# An antibody Fv modelled against DnaJ homolog subfamily B member 9

The starting design was an antibody Fv with no dependable predicted position on its target, DnaJ homolog subfamily B member 9. All structures and outcomes here were computed, and none was measured.

Target sequence: MGKDYYNVLGIQKGATEDEIKKAYRKQALRYHPDKNKSPKAEDKFKEIAEAYDVLSDPKKKDVYDRFGEEGTCSVDQTQHVVIKSDE

Starting design: VH: QVQLVESGGGVVQPGRSLRLSCAASGFTFSKKDMHWVRQAPGKGLEWVAIIGSDGGNKYYADSVKGRFTISRDNSKNTLHLQMNSLRAEDTAIYYCARDRRLPGMPLIDFVMDVWGQGTTVTVSS VL: QSVLTQPPSVSEAPRQRVTISCSGSSSIMRSADINWYQQFPGKAPKLLIYYHDERASGVSDRFSGSKSGTSASLAISGLQSEDEAYYYCAASKTRIPDVVFGGGTKLTVL

Predicted structure:
């Protein structure tokens, strides 16, 4: 069961870029280590940053949205691009 | 009291170099991203460059890319702008400005909450 | 031909309300944060409003901001002669570390 990045930010799938950004800013301030000394704040802050990193990038967001729709798939199905240095 | 003070402005000929400095006080300088912004005589504001709090993540406006270098010395609480190959179009008041973002926030929400008084650069032949 | 368009000047009588607009393309305005800066002649800019509608510390509640569609607005109520200044909107582009300023608006208090 993967993380639900929309739920982490407290928004619904289909949120606009502006809504995602506002949600991130609100949650990041709530759990920022300088503002929140709770034992869980650091982990929450990292979780929120991860959600935003995925949802704010059109390419990553497209992969994430499709991955959840296709059931369980390994995110390690990245093709390694090997650039040979011909010297 | 939070304060930014620029220095190093002057009158120079085209093609020459100048190095601007900005002395910071009243806050933890090493935790803040910093900007340079300029204003040509009678004109509006133009963003020039940003540097990350640790001295990395440097970005420049297209108008200065390749000619200007932003840097900082966190041990002395100073921000710098090395300006090479100066042109008449670079004539402006140069302001340093502090970014509002807390440490670790992404580089997407640039809000300049503290500004210096500016230092004047005149490039004339 | 600034990326952000502001009227070059606005005028209004003391104690009245004035609105300064800031508009741009939908690709910028859809996701950009809009900030407002005040600049008196010969002085450095000062942050007034950030994130469209948040007042900076120490800024009077006579200043307010909003964003709708492809436009943002700075409103100043209860105009005072001390409000006479230049006002700049600024936008941060999403995903590119870049700041764009509007051309600025000179406010004259009649």
């Amino acid at each position: 069961m993967g993380k639900d990045y929309y739920n982490v930010l407290g928004i619904q799938k289909g949120a606009t870029e502006d809504e995602i950004k506002k949600a991130y800013r609100k949650q990041a301030l709530r759990y920022h280590p300088d503002k929140n000394k709770s034992p869980k704040a650091e982990d929450k802050f990292k979780e929120i940053a991860e959600a935003y990193d995925v949802l704010s990038d059109p390419k990553k967001k497209d992969v994430y949205d499709r991955f959840g729709e296709e059931g369980t798939c390994s995110v390690d199905q990245t093709q390694h691009v090997v650039i040979k240095s011909d010297e | 009291q939070v304060q930014l003070v620029e220095s190093g402005g002057g009158v120079v000929q085209p093609g020459r170099s100048l190095r601007l400095s900005c002395a910071a006080s009243g806050f933890t300088f090493s935790k803040k991203d910093m900007h340079w912004v300029r204003q040509a005589p009678g004109k509006g504001l133009e963003w020039v460059a940003i540097i990350g709090s640790d001295g990395g993540n440097k970005y420049y406006a297209d108008s200065v890319k390749g000619r200007f270098t932003i840097s900082r010395d966190n041990s002395k609480n100073t921000l710098h702008l090395q300006m090479n190959s100066l042109r008449a179009e670079d004539t402006a008041i140069y302001y340093c400005a502090r970014d509002r973002r807390l440490p670790g926030m992404p580089l997407i929400d640039f809000v300049m909450d503290v500004w210096g008084q500016g230092t004047t650069v005149t490039v004339s032949s | 031909q600034s990326v952000l368009t502001q009227p070059p000047s606005v005028s209004e009588a003391p104690r009245q309300r004035v609105t300064i607009s800031c508009s741009g393309s939908s690709s910028i305005m859809r996701s950009a944060d809009i900030n407002w800066y005040q600049q008196f002649p010969g002085k450095a800019p000062k942050l007034l409003i950030y994130y469209h509608d948040e007042r900076a510390s120490g800024v009077s509640d006579r200043f307010s901001g909003s964003k709708s569609g492809t436009s943002a607005s700075l409103a100043i109520s209860g105009l005072q002669s001390e409000d006479e200044a230049y006002y700049y909107c600024a936008a941060s582009k999403t995903r590119i570390p870049d700041v764009v300023f509007g051309g600025g608006t000179k406010l004259t208090v009649l």

Residues are numbered sequentially along each chain, without an antibody numbering scheme. Each step was made on the best design so far, called the current lead, and compared with it.

## Step 1: light-chain p.Asp33Tyr

For the light-chain p.Asp33Tyr variant, the predicted strength of binding shrank. The swap replaced a small acidic side chain in CDR-L1 with a bulky, neutral ring. Neither version settled on the target, so no contact could explain the loss. The starting design remained the current lead.

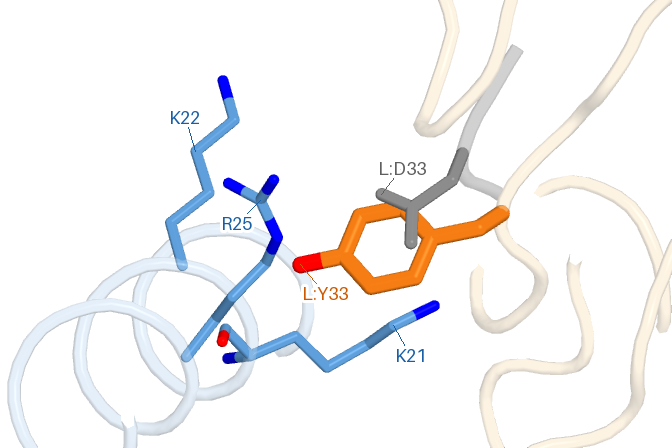
Light-chain p.Asp33Tyr is shown with the old side chain in gray, the new one in orange, and target Lys21, Lys22 and Arg25 in blue. In every panel, a dashed line is a polar contact in that particular model; the text counts only contacts that most of the models share.

## Step 2: heavy-chain p.Pro106Ile

The binder was altered by heavy-chain p.Pro106Ile, and its modelled grip tightened. The proline version had no reliable placement. With isoleucine, this CDR-H3 position packed against target Tyr24, Ala49 and Tyr52, all in helices, and made a backbone hydrogen bond to Tyr24.

A branched hydrocarbon suits such a largely nonpolar patch. Removing proline also freed the backbone and restored its amide hydrogen, which may have helped. This variant became the current lead.

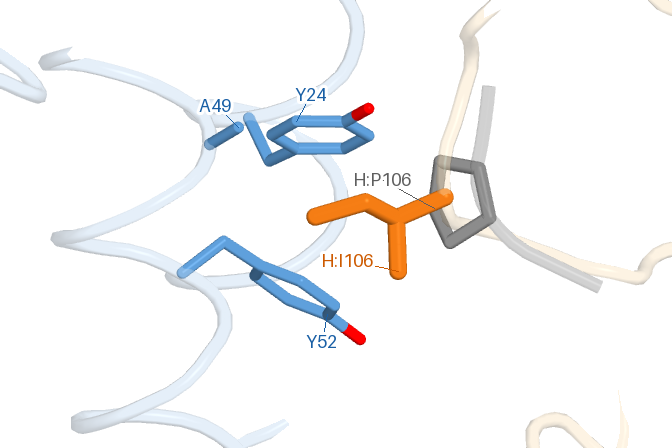
Heavy-chain p.Pro106Ile is shown with target Tyr24, Ala49 and Tyr52.

## Step 3: heavy-chain p.Leu102Thr + p.Ile106Asn

Heavy-chain p.Leu102Thr + p.Ile106Asn weakened predicted binding. In CDR-H3, Leu102 had rested against His32 in a target loop, while Ile106 had covered the tyrosine-lined patch. With both made polar, the Fv no longer docked convincingly. Lost hydrophobic packing was a plausible cause, though neither swap was isolated. Both were dropped.

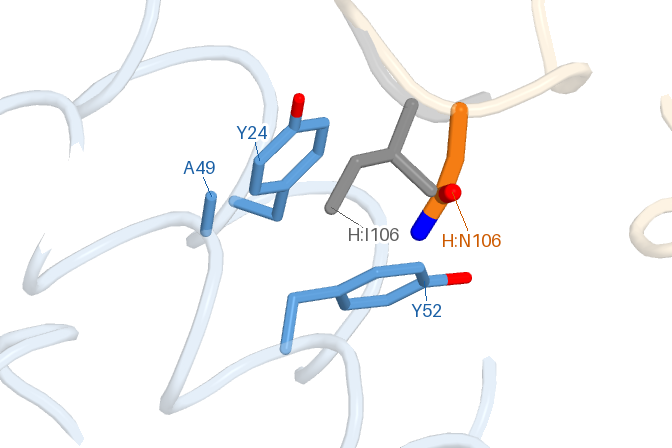
Heavy-chain p.Ile106Asn, laid onto the earlier design's pose, is shown with target Tyr24, Ala49 and Tyr52.

## Step 4: heavy-chain p.Gly104Val + light-chain p.Tyr51Thr

Computed binding with heavy-chain p.Gly104Val + light-chain p.Tyr51Thr worsened. Gly104 in CDR-H3 had only grazed target Tyr24 and Phe45, and Tyr51 in CDR-L2 had lain against target Arg25. The variant had no trustworthy pose. Valine may have restricted the loop, or threonine may have been too short to replace the ring. The pair was not kept.

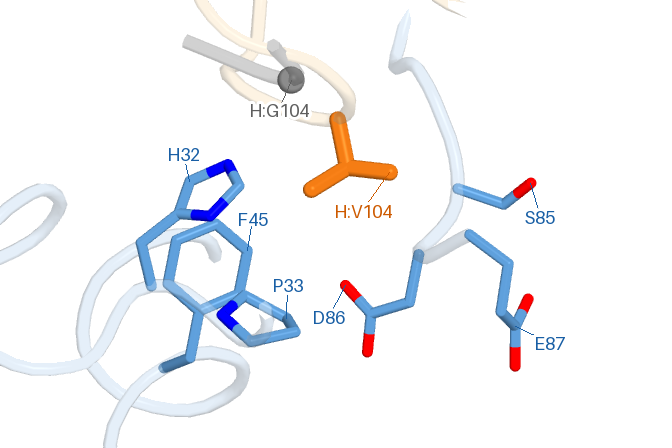
Heavy-chain p.Gly104Val is shown with target residues including His32, Pro33 and Phe45.

## Step 5: light-chain p.Ile28Tyr

Light-chain p.Ile28Tyr gave a binder predicted to be about as tight as the current lead. This CDR-L1 position made no consistent target contact with either side chain. Elsewhere, heavy-chain Tyr59 and light-chain Pro97 gained packing against Ile83, near the target's C-terminus, without evident benefit. The lead stayed as it was.

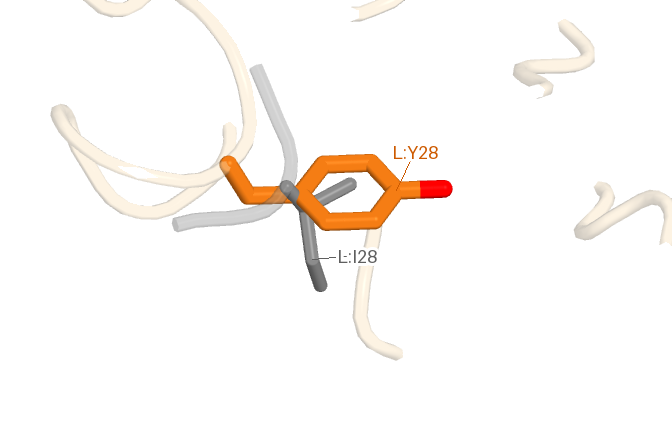
Light-chain p.Ile28Tyr is shown with the old binder laid onto the variant's pose and no target residue close enough to draw.

## Step 6: light-chain p.Ala32Trp + p.Asp33Leu

With light-chain p.Ala32Trp + p.Asp33Leu, affinity was expected to stay put. In CDR-L1, Ala32 had brushed target Lys21, and tryptophan only brushed Asp18 and Lys21. Asp33 had formed salt bridges with target Lys21 and Arg25, whereas leucine packed against Asp18, Lys21 and Lys22.

The pose moved. Heavy-chain Ile108 took over packing on target Lys21 and Tyr24 from Leu107, heavy-chain Met105 left Tyr24, and heavy-chain Leu102 reached Lys35. New packing may have offset the lost charge pairing. Neither swap was carried forward.

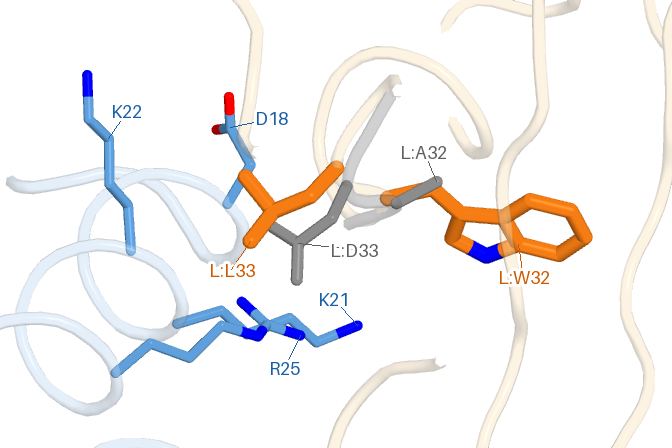
Light-chain p.Ala32Trp + p.Asp33Leu is shown with target Asp18, Lys21, Lys22 and Arg25, the old binder laid onto the variant's pose.

## Step 7: light-chain p.Thr94Ala

For the light-chain p.Thr94Ala variant, the modelled strength of binding persisted. Thr94 in CDR-L3 had hydrogen-bonded to target Lys21, while alanine, lacking the hydroxyl, made no lasting contact. The bond apparently contributed little, perhaps because water could satisfy the lysine equally well. The current lead kept threonine.

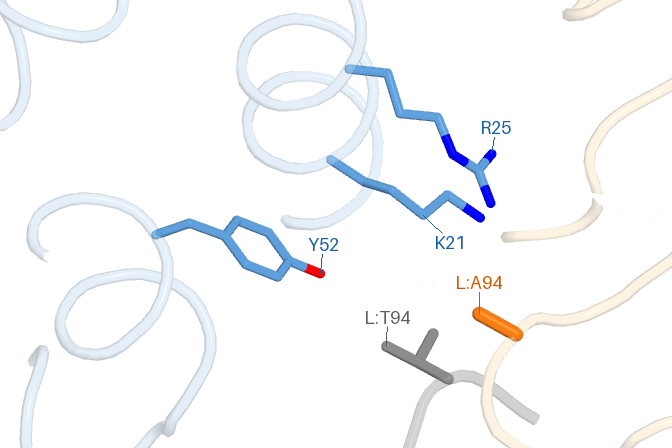
Light-chain p.Thr94Ala is shown with target Lys21, Arg25 and Tyr52.

## Step 8: light-chain p.Tyr51Lys

Altering the binder by light-chain p.Tyr51Lys loosened its predicted grip. The CDR-L2 tyrosine had packed against target Arg25, and with lysine the Fv had no dependable placement.

An aromatic face suits arginine's flat, charged end, whereas lysine brings a like charge. Loss of the ring, shared with the threonine swap in step 4, was the simplest reading, and repulsion may have added to it. Tyrosine stayed.

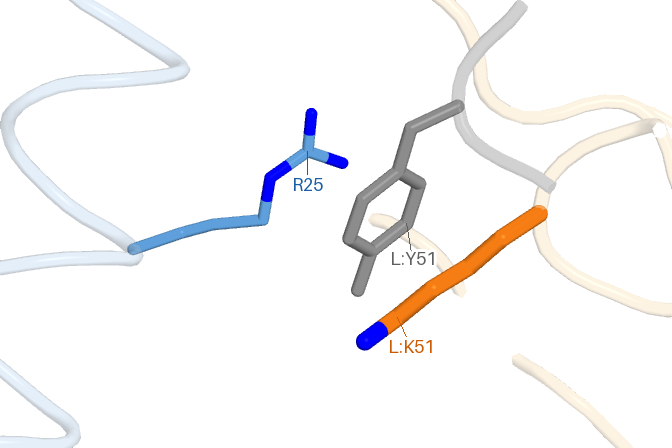
Light-chain p.Tyr51Lys is shown with target Arg25.

## Step 9: heavy-chain p.Ile106Phe

Heavy-chain p.Ile106Phe had no clear effect on computed binding. Phenylalanine kept the backbone hydrogen bond to target Tyr24 and the packing on Tyr24 and Tyr52, but exchanged Ala49 for Asp53 as the pose shifted. The patch thus seemed to accept either an aliphatic or an aromatic side chain, with no reward for extra size. Isoleucine was retained.

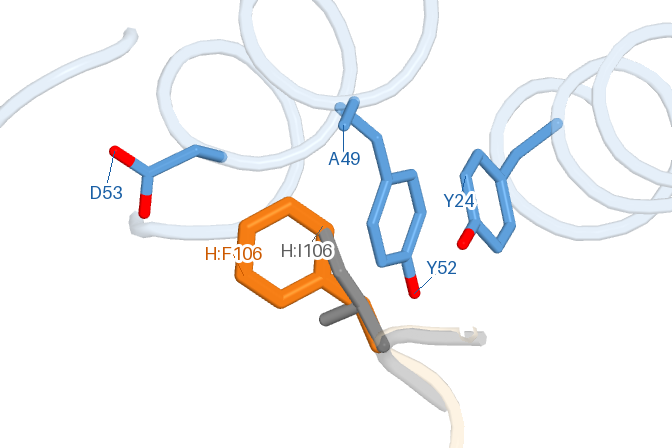
Heavy-chain p.Ile106Phe is shown with target Tyr24, Ala49, Tyr52 and Asp53.

## Step 10: heavy-chain p.Gly104Ser

Predicted binding with heavy-chain p.Gly104Ser held. Where glycine had skimmed target Tyr24 and Phe45, serine packed against Phe45 in a shifted pose. A small side chain was therefore tolerated in this part of CDR-H3, but the closer contact brought no evident gain. The current lead kept glycine.

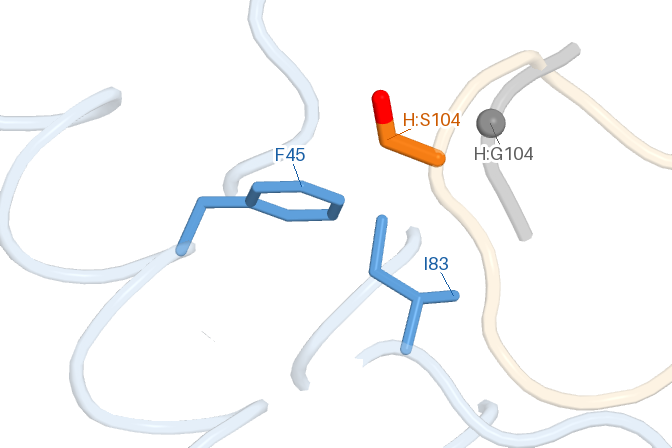
Heavy-chain p.Gly104Ser is shown with target Phe45 and Ile83.

## Step 11: heavy-chain p.Gly52Leu + p.Arg100Lys

Heavy-chain p.Gly52Leu + p.Arg100Lys gave a tighter predicted binder than the current lead. The first swap added bulk in CDR-H2, and the second kept a positive charge in CDR-H3. Neither position touched the target consistently before or after, so contacts did not explain the gain. An effect on loop shape was possible. Both were carried forward, with the credit unassigned.

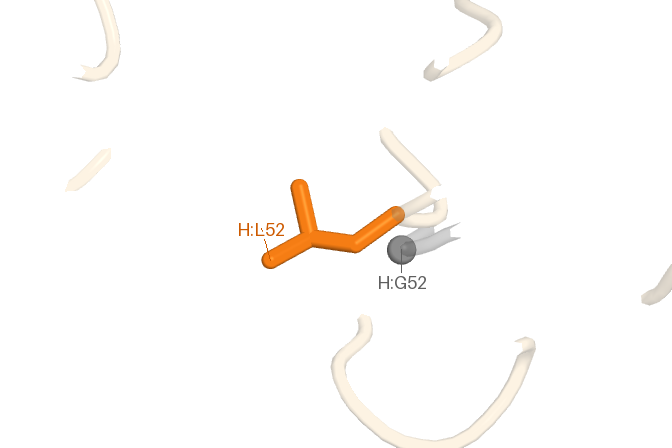
Heavy-chain p.Gly52Leu is shown with no target residue close enough to draw.

## Step 12: heavy-chain p.Leu102Pro

With heavy-chain p.Leu102Pro, affinity was expected to decrease. Leucine had packed against target Leu29, His32 and Lys35, and proline kept only Leu29 and His32. As the pose shifted, heavy-chain Pro103 gained packing on His32 and Ile108 on Lys21 and Tyr24, while Leu107 left Lys21, Tyr24 and Arg25.

Proline's shorter reach, or the stiffness of consecutive prolines, may have seated CDR-H3 less well. The swap was discarded.

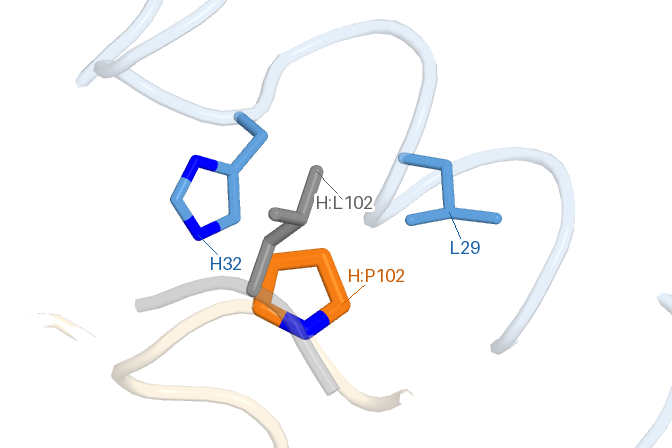
Heavy-chain p.Leu102Pro is shown with target Leu29 and His32, the old binder laid onto the variant's pose.

## Step 13: heavy-chain p.Ile108Thr

For the heavy-chain p.Ile108Thr variant, the computed strength of binding grew. Threonine kept the branched shape at this CDR-H3 position but was smaller and more polar. Neither residue made a stable target contact, which left the gain unexplained at the interface. The variant became the current lead.

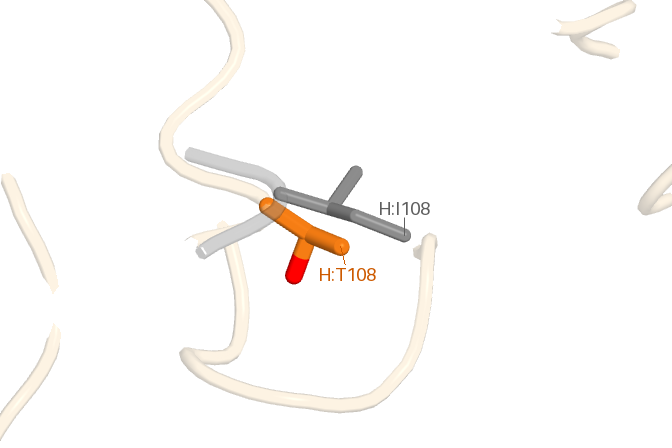
Heavy-chain p.Ile108Thr is shown with no target residue near enough to draw.

## Step 14: heavy-chain p.Leu107Arg

The binder was altered by heavy-chain p.Leu107Arg, and its predicted grip tightened. Leucine had packed against target Lys21, Tyr24, Arg25 and Tyr52, yet arginine made no sustained contact. Instead, neighbouring Thr108 packed on Tyr24 and hydrogen-bonded to Arg25 through both backbone and side chain. Heavy-chain Lys31 lost a salt bridge with target Asp34, Leu102 left Lys35, and Met105 left Tyr24.

Arginine plausibly turned away from the positively charged helix, letting threonine bring hydrogen bonds to a spot where leucine had offered only packing. The swap joined the current lead.

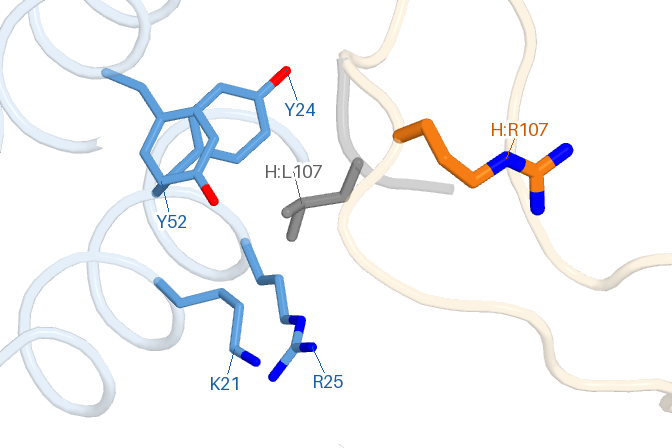
Heavy-chain p.Leu107Arg is shown with target Lys21, Tyr24, Arg25 and Tyr52.

## Step 15: heavy-chain p.Thr108Gly + light-chain p.Ile96Leu

Heavy-chain p.Thr108Gly + light-chain p.Ile96Leu weakened modelled binding. Thr108 had packed against target Lys21, Tyr24 and Tyr52 and hydrogen-bonded to Arg25, while glycine merely grazed Ile83. In CDR-L3, Ile96 had made no regular contact, and leucine lightly touched target Val81, Val82 and Ile83.

The pose shifted, bringing heavy-chain Leu52 and Tyr59 against target Ile83 and heavy-chain Asn57 against Lys84. These C-terminal contacts apparently did not replace those on the helices, although the swaps were not tested separately. Neither was kept.

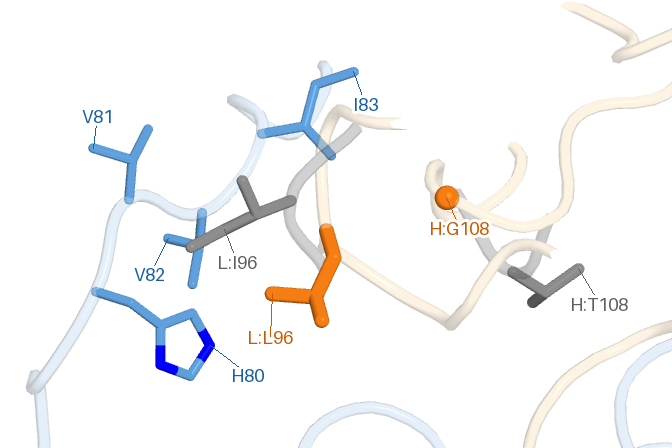
Heavy-chain p.Thr108Gly + light-chain p.Ile96Leu is shown with target His80, Val81, Val82 and Ile83, the old binder laid onto the variant's pose.

## Step 16: heavy-chain p.Met105Ile + p.Ile106Pro

Predicted binding with heavy-chain p.Met105Ile + p.Ile106Pro worsened sharply. Met105 had packed against target Ala28, His32 and Phe45, and Ile106 had held the adjacent tyrosine patch. No reliable pose remained. Proline's return echoed the unsettled starting design, but a shorter, branched residue at 105 could also have contributed. Both swaps were dropped.

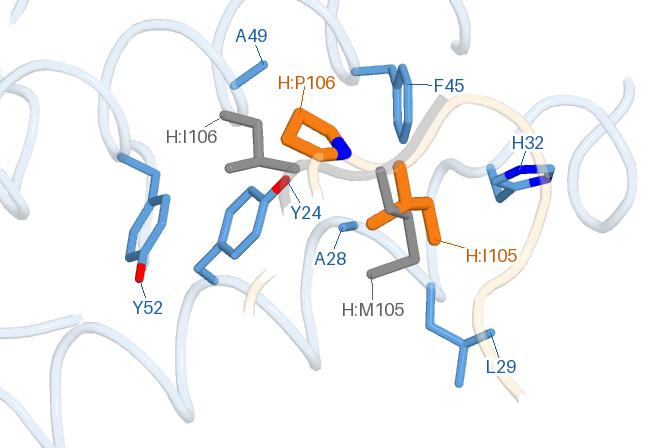
Heavy-chain p.Met105Ile + p.Ile106Pro is shown with target residues including Tyr24, Ala28, His32, Phe45, Ala49 and Tyr52.

## Step 17: heavy-chain p.Met105Arg

Heavy-chain p.Met105Arg gave a far looser predicted binder than the current lead. Methionine's packing on target Ala28, His32 and Phe45 gave way to a model with no settled placement. Arginine is also long and flexible, but its charge was probably costly to bury on this mostly nonpolar surface. Methionine stayed.

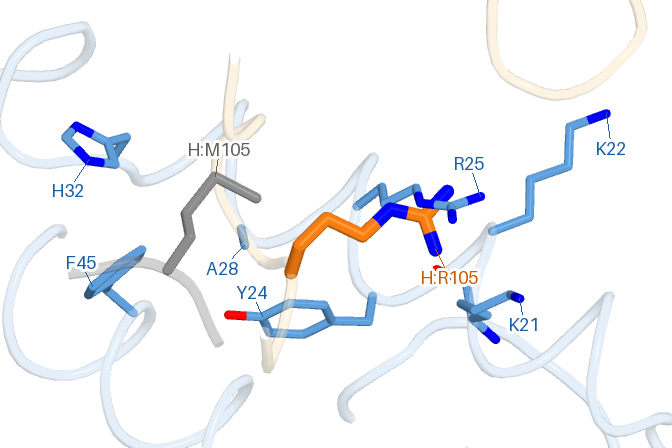
Heavy-chain p.Met105Arg, laid onto the earlier design's pose, is shown with target residues including Tyr24, Arg25, Ala28, His32 and Phe45.

## The resulting design

The best design came from step 14 and carried heavy-chain p.Gly52Leu + p.Arg100Lys + p.Pro106Ile + p.Leu107Arg + p.Ile108Thr, with the light chain unchanged. It had a confidently modelled interface and was predicted to bind far better than the start.

Final design: VH: QVQLVESGGGVVQPGRSLRLSCAASGFTFSKKDMHWVRQAPGKGLEWVAIILSDGGNKYYADSVKGRFTISRDNSKNTLHLQMNSLRAEDTAIYYCARDKRLPGMIRTDFVMDVWGQGTTVTVSS VL: QSVLTQPPSVSEAPRQRVTISCSGSSSIMRSADINWYQQFPGKAPKLLIYYHDERASGVSDRFSGSKSGTSASLAISGLQSEDEAYYYCAASKTRIPDVVFGGGTKLTVL

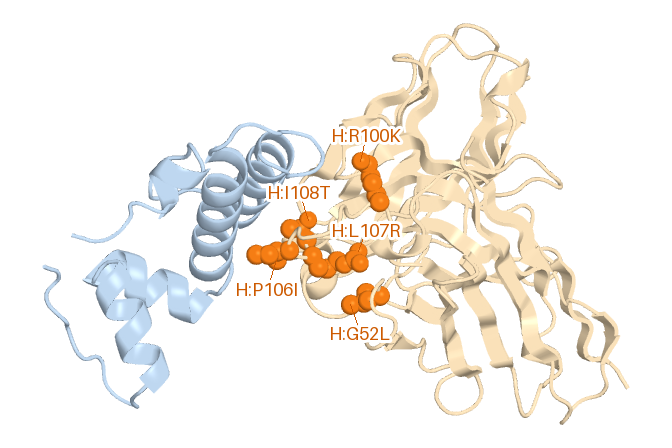
The whole final complex is shown with the target in pale blue, the binder in pale orange, and side chains that differ from the start as orange spheres.

## What the target wants from a binder

The predictions favored a hydrophobic CDR-H3 tip against the target's helices. Heavy-chain 105 suited methionine, lying against target Ala28, His32 and Phe45. Heavy-chain 106 suited isoleucine or phenylalanine, packing on target Tyr24 and Tyr52 with a backbone hydrogen bond to Tyr24. At target His32, heavy-chain Leu102 and Pro103 supplied packing, and Pro103 added a backbone hydrogen bond.

Around target Lys21 and Arg25, the models favored heavy-chain Thr108, which both packed and hydrogen-bonded once position 107 was arginine, and the aromatic ring of light-chain Tyr51. Heavy-chain Asp109 and light-chain Asp33 supplied salt bridges, though Asp33 was replaceable in one paired swap. Light-chain Ser31 and Arg95 added untested hydrogen bonds to target Lys21 and Ser56, respectively.

The predictions argued against proline at heavy-chain 102 or 106, arginine at heavy-chain 105, and lysine at light-chain 51. Paired swaps also cautioned against making heavy-chain 102 and 106 polar or removing the side chain at 108. Extra contacts with the target's C-terminal end brought no predicted gain.